# A helical minibinder against ribosomal protein uL22

An isoleucine followed by a pair of acidic residues marks one end of the binding site on large ribosomal subunit protein uL22 from Bacteroidota. Every structure and outcome described here is computed, and none has been confirmed by experiment.

Target sequence: MEAVAKLKDFPTSPRKARLVADLIRGKKVNQALGILTYQPQQAAPVIKKVLLSAIANWQNKNEDARIEDADLYVKTIMIDGGRMLKRLRPAPQGRAYRVRKRSQHITIVVDTLENQSA

Starting binder, 68 residues: SWREREIARLEVILNIYEELYDLLMDELNAKEAAGDPADADRVAELRKQIREMERAIREARERIRALQ

In silico complex, binder last:
């Protein structure tokens, strides 16, 4: 049973956020949390919070389950480019000027890592 | 030894529960400070989740203590 957390409109560079996302994709959640804790990029603490939210959502769905028994892992992490919002305003140079920063959407899915008999 | 490995595993789990507790408390504190009535259902859910994390933390600490 998988669980999802999303963060909308977070203001960071999508390139840097995707680098961090690539480091944790497919990792067990304890490994992913360790990686995120020691990453110097500004996106890492935000991604860590989204990962923790996904784990909390999983625990909320699986009240009798234990995290150590479930062997949770980062099944999916996506950094979707946000909209660039443009606002028209009078400006001395006569050009339209954007007002809102580029916003990003982070989606993290955690799921149980089940060992299949090989 | 078996006990040492189990304690180490439980300490990792305890840390995850403690980080979840801190995350949920940060959100609860922010939403209570905002006081938005639209958040009432989320506040109630957060309080439930925090109680569950407190129980999980106590149980993990008890298990670690029992193995020491």
């Amino acid at each position: 049973m998988e669980a999802v957390a999303k963060l909308k409109d977070f203001p960071t560079s999508p390139r840097k956020a995707r680098l961090v996302a690539d480091l944790i994709r497919g990792k067990k959640v304890n490994q992913a949390l360790g990686i995120l804790t020691y990453q110097p990029q500004q996106a890492a603490p935000v991604i860590k919070k989204v990962l923790l939210s996904a784990i909390a959502n999983w625990q909320n769905k699986n009240e009798d389950a234990r995290i150590e028994d479930a062997d949770l892992y980062v099944k999916t992490i996506m950094i979707d480019g946000g909209r660039m919002l443009k606002r028209l305003r009078p400006a001395p140079q006569g050009r339209a000027y954007r007002v809102r920063k580029r916003s990003q959407h982070i989606t993290i899915v955690v799921d149980t890592l089940e060992n299949q008999s090989a | 030894s078996w006990r040492e490995r189990e304690i180490a595993r439980l300490e990792v789990i305890l840390n995850i529960y403690e980080e979840l507790y801190d995350l949920l408390m940060d959100e609860l504190n922010a939403k209570e400070a905002a006081g938005d009535p639209a958040d009432a259902d989320r506040v109630a859910e957060l309080r439930k989740q925090i109680r569950e994390m407190e129980r999980a933390i106590r149980e993990a600490r008890e298990r670690i203590r029992a193995l020491q």

In the starting model, the binder's first helix lies along a nonpolar strip formed by target Ile67, Leu33, Leu52 and Ile55. Its second helix follows a polar edge that includes target Gln59, Asn60 and Glu63. Each variant makes one swap in the current lead, the best design up to that point. Residues belong to the binder unless marked as the target's.

## The polar edge and the nonpolar strip

Next to the starting design, the glutamate 52 to leucine variant is predicted to bind the target better. Glu52, on the second helix, puts its negative charge close to that of target Glu63. Leucine packs against the same residue, probably replacing repulsion with a useful contact. This variant becomes the current lead.

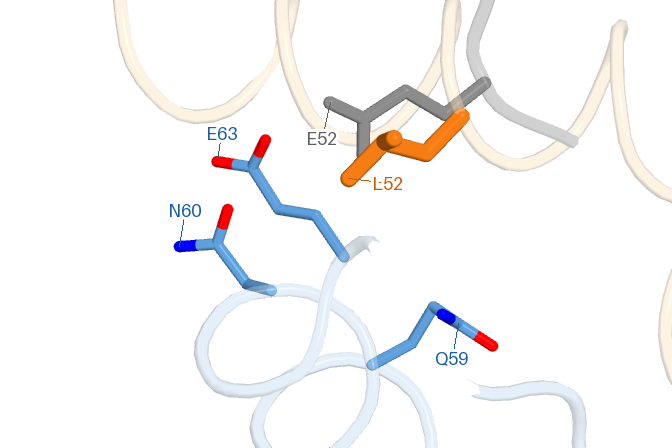
Glutamate 52 to leucine, with the old side chain gray, the new one orange, and target Gln59, Asn60 and Glu63 blue. These views use one predicted model apiece and draw its polar contacts as dashes; the text counts only contacts that most of the models share.

Once isoleucine 16 to lysine is introduced, the design is expected to become a far weaker binder. Ile16, on the first helix, rests against target Asn30 and Leu33, and the lysine variant has no reliable bound arrangement. The likely cause is the cost of burying a charge against a partly nonpolar surface.

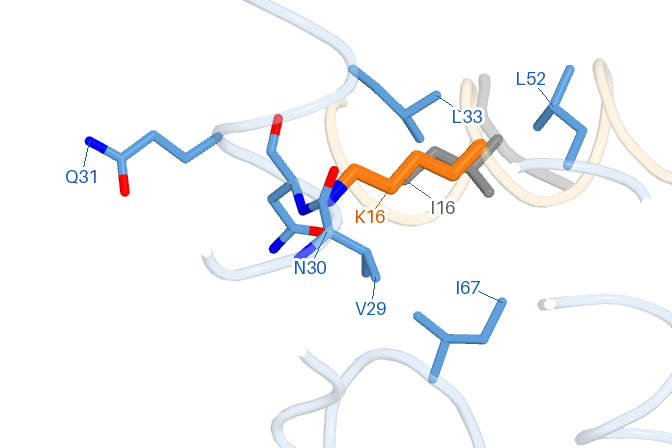
Isoleucine 16 to lysine, laid onto the earlier design's pose near target Asn30, Leu33, Leu52 and Ile67.

The modelled interface after leucine 24 to proline is much less stable. Leu24 covers target Ala56, but with proline the binder cannot be placed with confidence. Proline lacks the backbone hydrogen bond donor that a helix needs, so it may distort the first helix as well as remove packing.

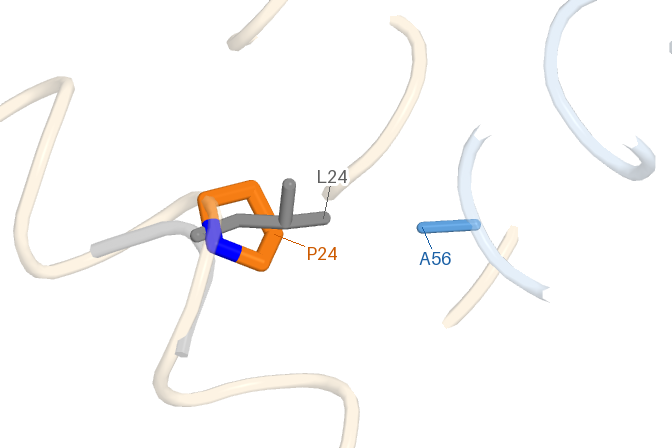
Leucine 24 to proline, shown with target Ala56.

Calculations indicate that glutamine 49 to lysine disfavors complex formation. Gln49, on the second helix, hydrogen-bonds to the backbone of target Ala56 and leans on target Asn60. Lysine touches both but makes its hydrogen bond to target Asn57. The exchange may be a poor one, though the contacts alone do not settle why.

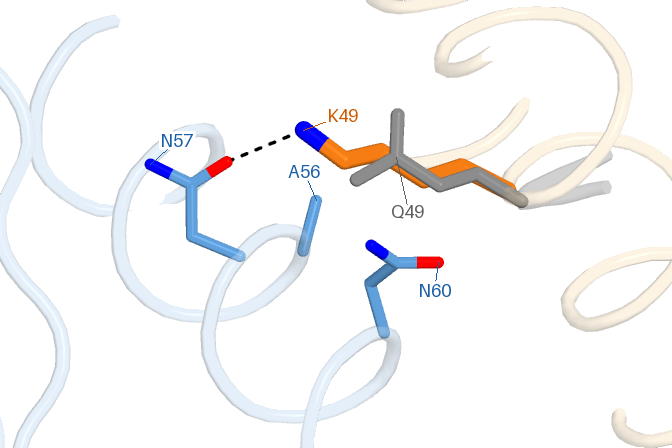
Glutamine 49 to lysine beside target Ala56, Asn57 and Asn60.

For isoleucine 13 to lysine, the model expects binding to fall sharply. Ile13, on the first helix, lies against target Ile67 and Glu68, and no convincing complex emerges with lysine. Although the nearby acidic residues might seem to invite a positive charge, nonpolar cover for target Ile67 appears to matter more.

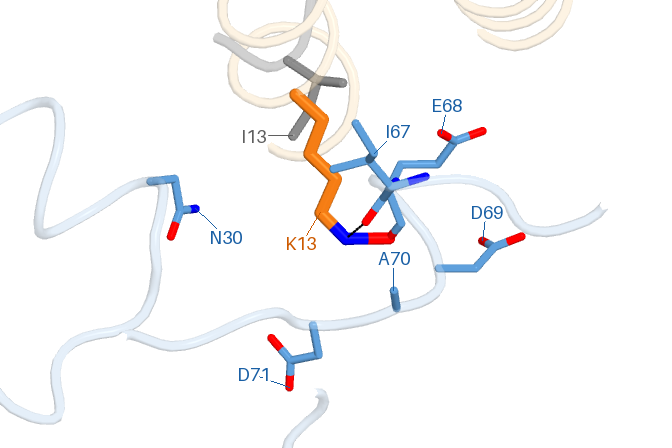
Isoleucine 13 to lysine, shown with target Asn30, Ile67, Glu68 and Asp69.

Leucine 23 to alanine amounts to a predicted setback. Leu23 reaches from the first helix to target Lys49 and Leu52, whereas alanine is too short to keep a steady contact. Leu20 also loses touch with target Ile55, suggesting that the gap loosens neighboring packing.

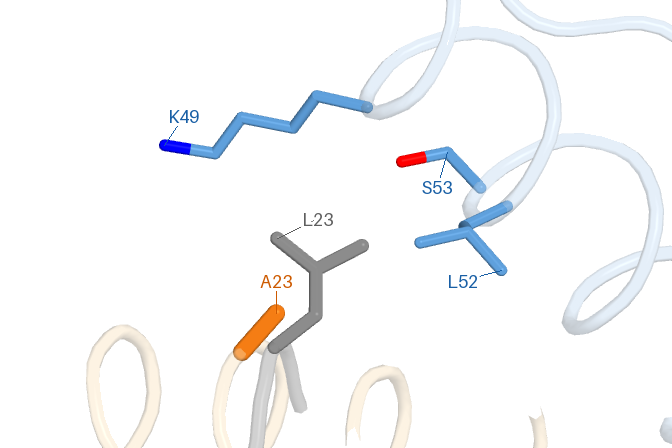
Leucine 23 to alanine opposite target Lys49, Leu52 and Ser53.

## Hydrogen bonds and charges around the strip

Compared with the current lead, the glutamate 45 to aspartate variant is predicted to bind about equally well. The shorter acid on the second helix still hydrogen-bonds to target Asn60. Ile13 loses its contact with target Ile67 at no evident cost. The lead keeps Glu45.

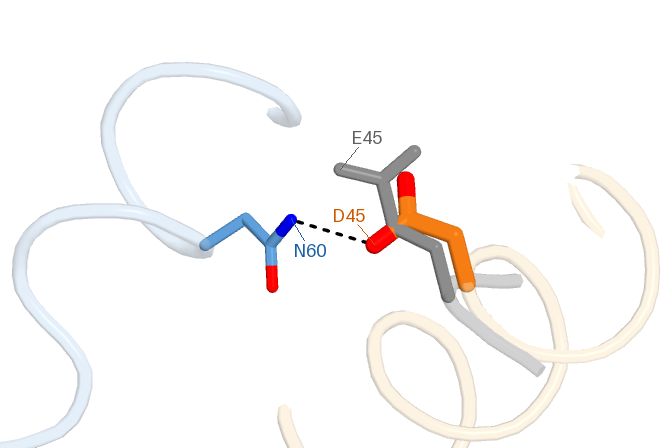
Glutamate 45 to aspartate beside target Asn60.

With tyrosine 17 to glutamine, the design becomes a weaker binder in the model. Tyr17, on the first helix, packs against target Ile67 and hydrogen-bonds both to that residue's backbone and to target Glu68. Glutamine only grazes the pair, and Met53 parts from target Gln59. A flexible polar group seems a poor substitute for the ring and its hydroxyl.

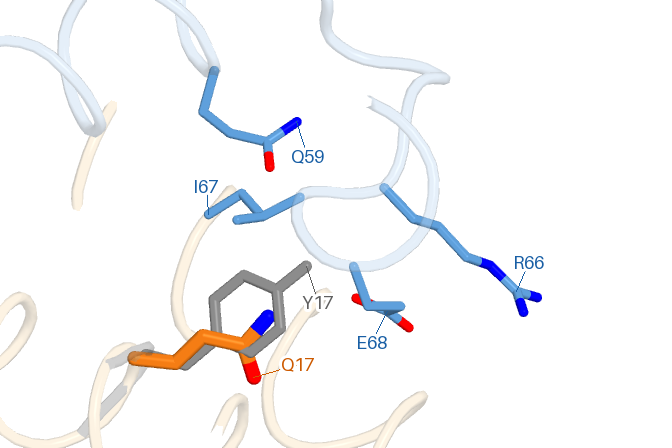
Tyrosine 17 to glutamine near target Gln59, Arg66, Ile67 and Glu68.

After tyrosine 17 to histidine, the computed interface is plausibly less stable. Histidine keeps a ring against target Ile67 but makes neither hydrogen bond. Ile13 also loses target Ile67, and Leu23 loses target Leu52. Both swaps at position 17 suggest that tyrosine's reach lets it combine packing with hydrogen bonding.

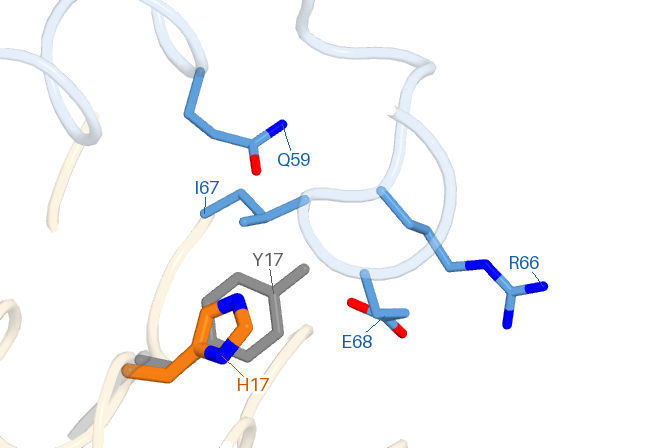
Tyrosine 17 to histidine near target Gln59, Arg66, Ile67 and Glu68.

By calculation, glutamate 19 to isoleucine works against complex formation. Glu19, on the first helix, forms a salt bridge with target Lys48 while resting on target Leu52. Isoleucine preserves only the packing. Elsewhere, Leu23 leaves target Lys49 and binder Ala56 meets target Arg66, but the missing charge pair is the simplest explanation.

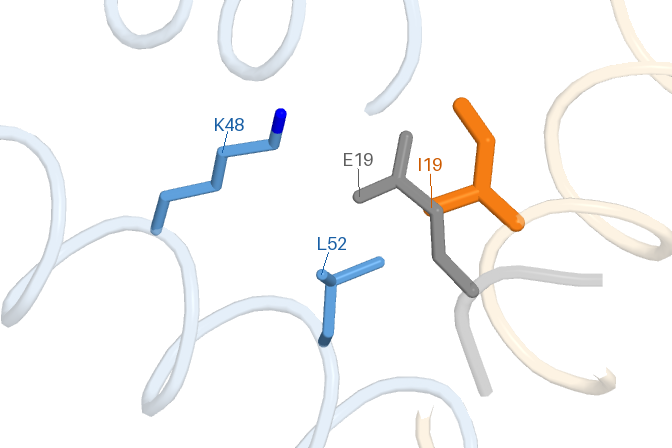
Glutamate 19 to isoleucine opposite target Lys48 and Leu52.

For glutamate 45 to serine, binding is expected to hold roughly steady. Serine only brushes target Asn60, so the hydrogen bond made by glutamate is gone. That bond apparently contributes little, perhaps because water can satisfy both partners equally well. The swap is not carried forward.

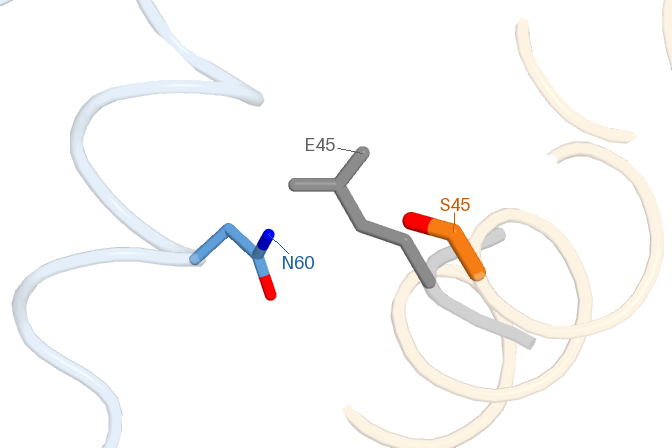
Glutamate 45 to serine beside target Asn60.

Glutamate 19 to aspartate comes out as a neutral change in the prediction. Aspartate retains both the salt bridge with target Lys48 and the contact with target Leu52. Set beside the isoleucine variant, this suggests that charge matters more than length here. Glu19 stays in the lead.

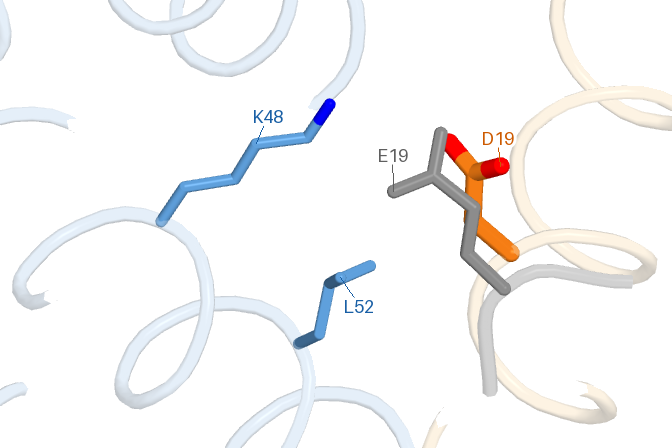
Glutamate 19 to aspartate opposite target Lys48 and Leu52.

## The nonpolar face of the first helix

Against the current lead, the leucine 24 to lysine variant is predicted to bind far worse. Leucine sits on target Ala56, while lysine leaves the binder without a trustworthy placement. Lysine is generally comfortable in helices, so the probable trouble is a charge facing a methyl group that cannot compensate for it.

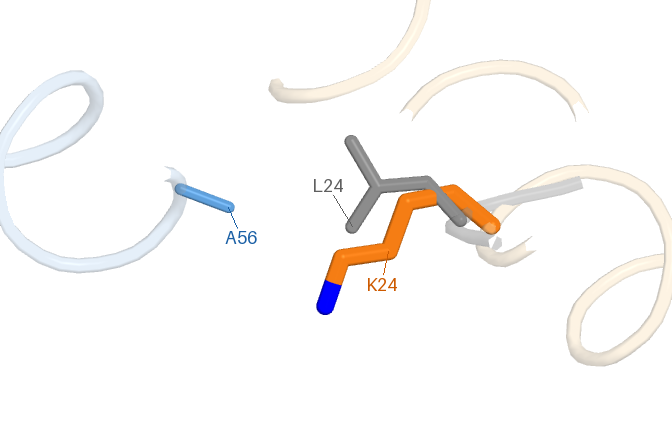
Leucine 24 to lysine, shown with target Ala56.

Once leucine 20 to isoleucine is introduced, the design is predicted to become a much tighter binder. Both side chains touch target Leu52, Ile55 and Ala56, so the contacts do not explain the gain. Isoleucine branches closer to the backbone and may fit this surface more snugly. The swap joins binder Leu52 in the current lead.

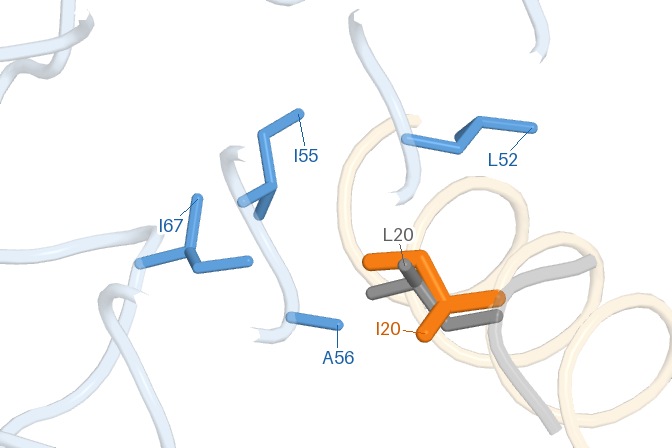
Leucine 20 to isoleucine among target Leu52, Ile55, Ala56 and Ile67.

The modelled interface after isoleucine 13 to phenylalanine is plausibly more stable. The ring keeps the contacts with target Ile67 and Glu68 and extends to target Asn30. Arg9 gains a salt bridge with target Asp69, Tyr17 moves its backbone hydrogen bond from target Ile67 to target Glu68, and Leu24 replaces Ile20 against target Ala56. Broader coverage and these adjustments may both help. Phe13 is carried forward.

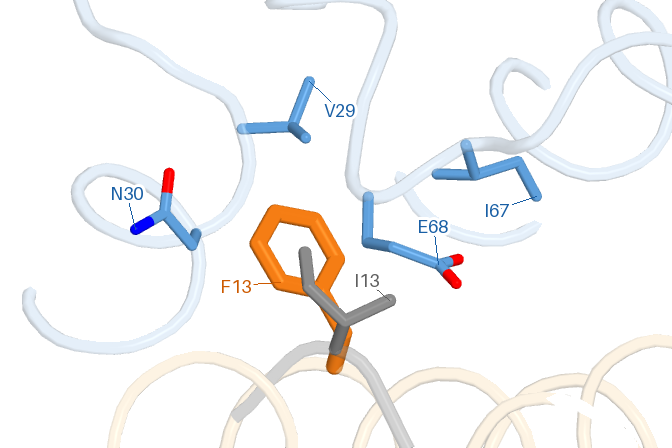
Isoleucine 13 to phenylalanine among target Val29, Asn30, Ile67 and Glu68.

## Around target Ala56 and the neighboring loop

Calculations indicate that glutamine 49 to lysine, made in the updated lead, is about neutral toward complex formation. Here glutamine already hydrogen-bonds to target Asn57 and rests on target Asn60, and lysine does the same, with some contacts shifting elsewhere. There is no bond to the backbone of target Ala56 to lose, which may explain the difference from the earlier result. Gln49 stays.

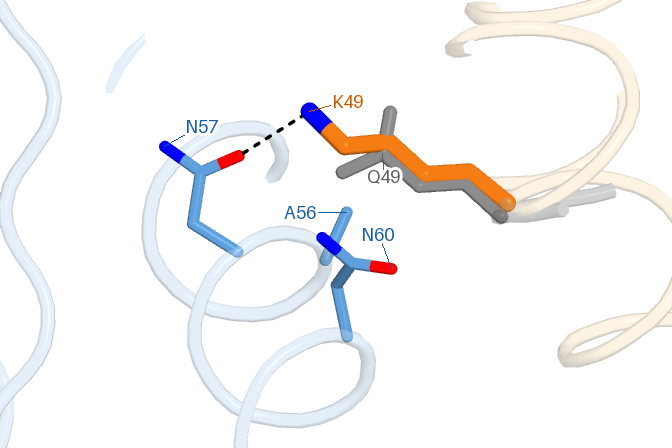
Glutamine 49 to lysine, shown with target Ala56, Asn57 and Asn60.

For leucine 24 to tyrosine, the model expects binding to fall. Tyrosine still covers target Ala56, but the salt bridge from Arg9 to target Asp69 disappears, as does the packing of binder Lys48 on target Asn60. Tyr17 switches backbone partner, while Ile16 and Ile20 gain contacts. The bulkier ring may nudge the whole binder into a less favorable position.

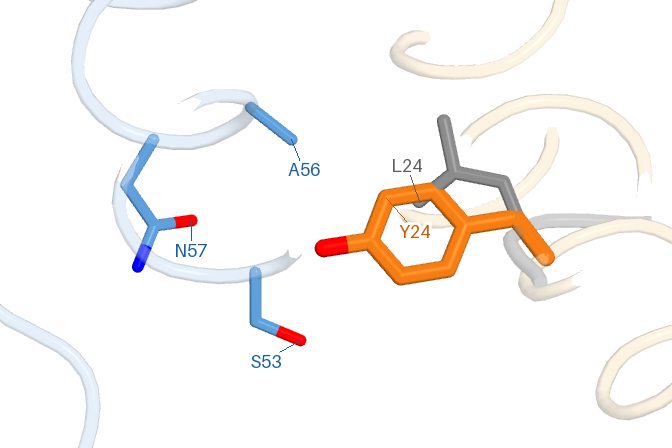
Leucine 24 to tyrosine opposite target Ser53, Ala56 and Asn57.

In sum, glutamate 59 to tyrosine is computed to be a neutral change. On the second helix, a salt bridge with target Arg66 gives way to ring packing against the same residue. Arg55 also replaces Arg63 as the like charge near that target arginine. These trades seem to cancel, and the lead keeps Glu59.

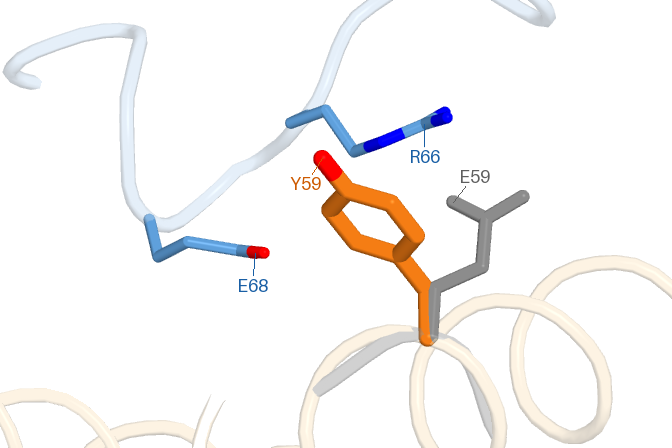
Glutamate 59 to tyrosine near target Arg66 and Glu68.

Next to the current lead, the methionine 53 to isoleucine variant is predicted to bind about as well. Met53, on the second helix, only skims target Ile67, whereas isoleucine settles against target Gln59. Ile16 gains target Ile67 and Ile20 gains target Ala56, among other shifts, yet the added contacts bring no clear benefit. The swap is not kept.

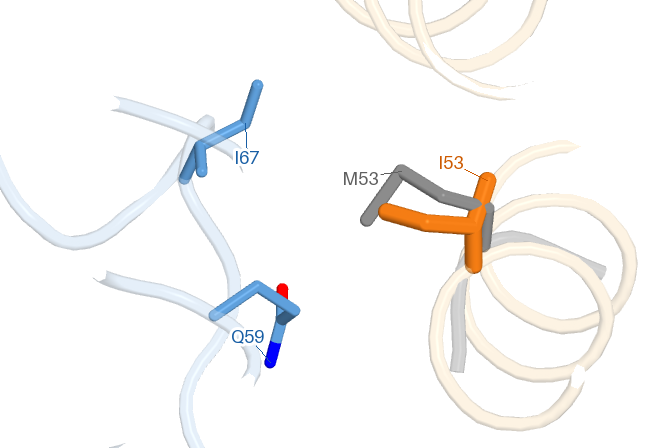
Methionine 53 to isoleucine near target Gln59 and Ile67.

## The whole interface

The best design combines glutamate 52 to leucine, leucine 20 to isoleucine and isoleucine 13 to phenylalanine. It is predicted to bind far better than the start, and its interface is modelled with confidence.

Final binder: SWREREIARLEVFLNIYEEIYDLLMDELNAKEAAGDPADADRVAELRKQIRLMERAIREARERIRALQ

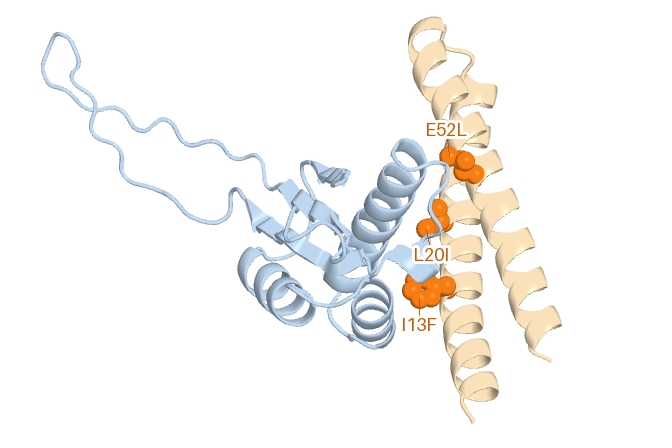
The final complex, with the target pale blue, the binder pale orange and the side chains that differ from the start as orange spheres.

The predictions favor a continuous nonpolar face on the first helix. That means phenylalanine at 13 over target Asn30, Ile67 and Glu68, isoleucine at 16 against target Leu33, isoleucine at 20 on target Leu52 and Ile55, and leucines at 23 and 24 against target Lys49 and Ala56. Alongside this face, they favor tyrosine at 17 for its packing and hydrogen bonds, and either acidic side chain at 19 to pair with target Lys48.

On the second helix, the models prefer leucine to glutamate at 52, next to target Glu63. Positions 45, 53 and 59 tolerate the swaps tried, while glutamine is the safer choice at 49.

The largest predicted penalties come from lysine at 13, 16 or 24 and proline at 24. The predictions also argue against trimming 23 to alanine, enlarging 24 to tyrosine, removing the charge at 19, or replacing Tyr17 with a shorter polar residue.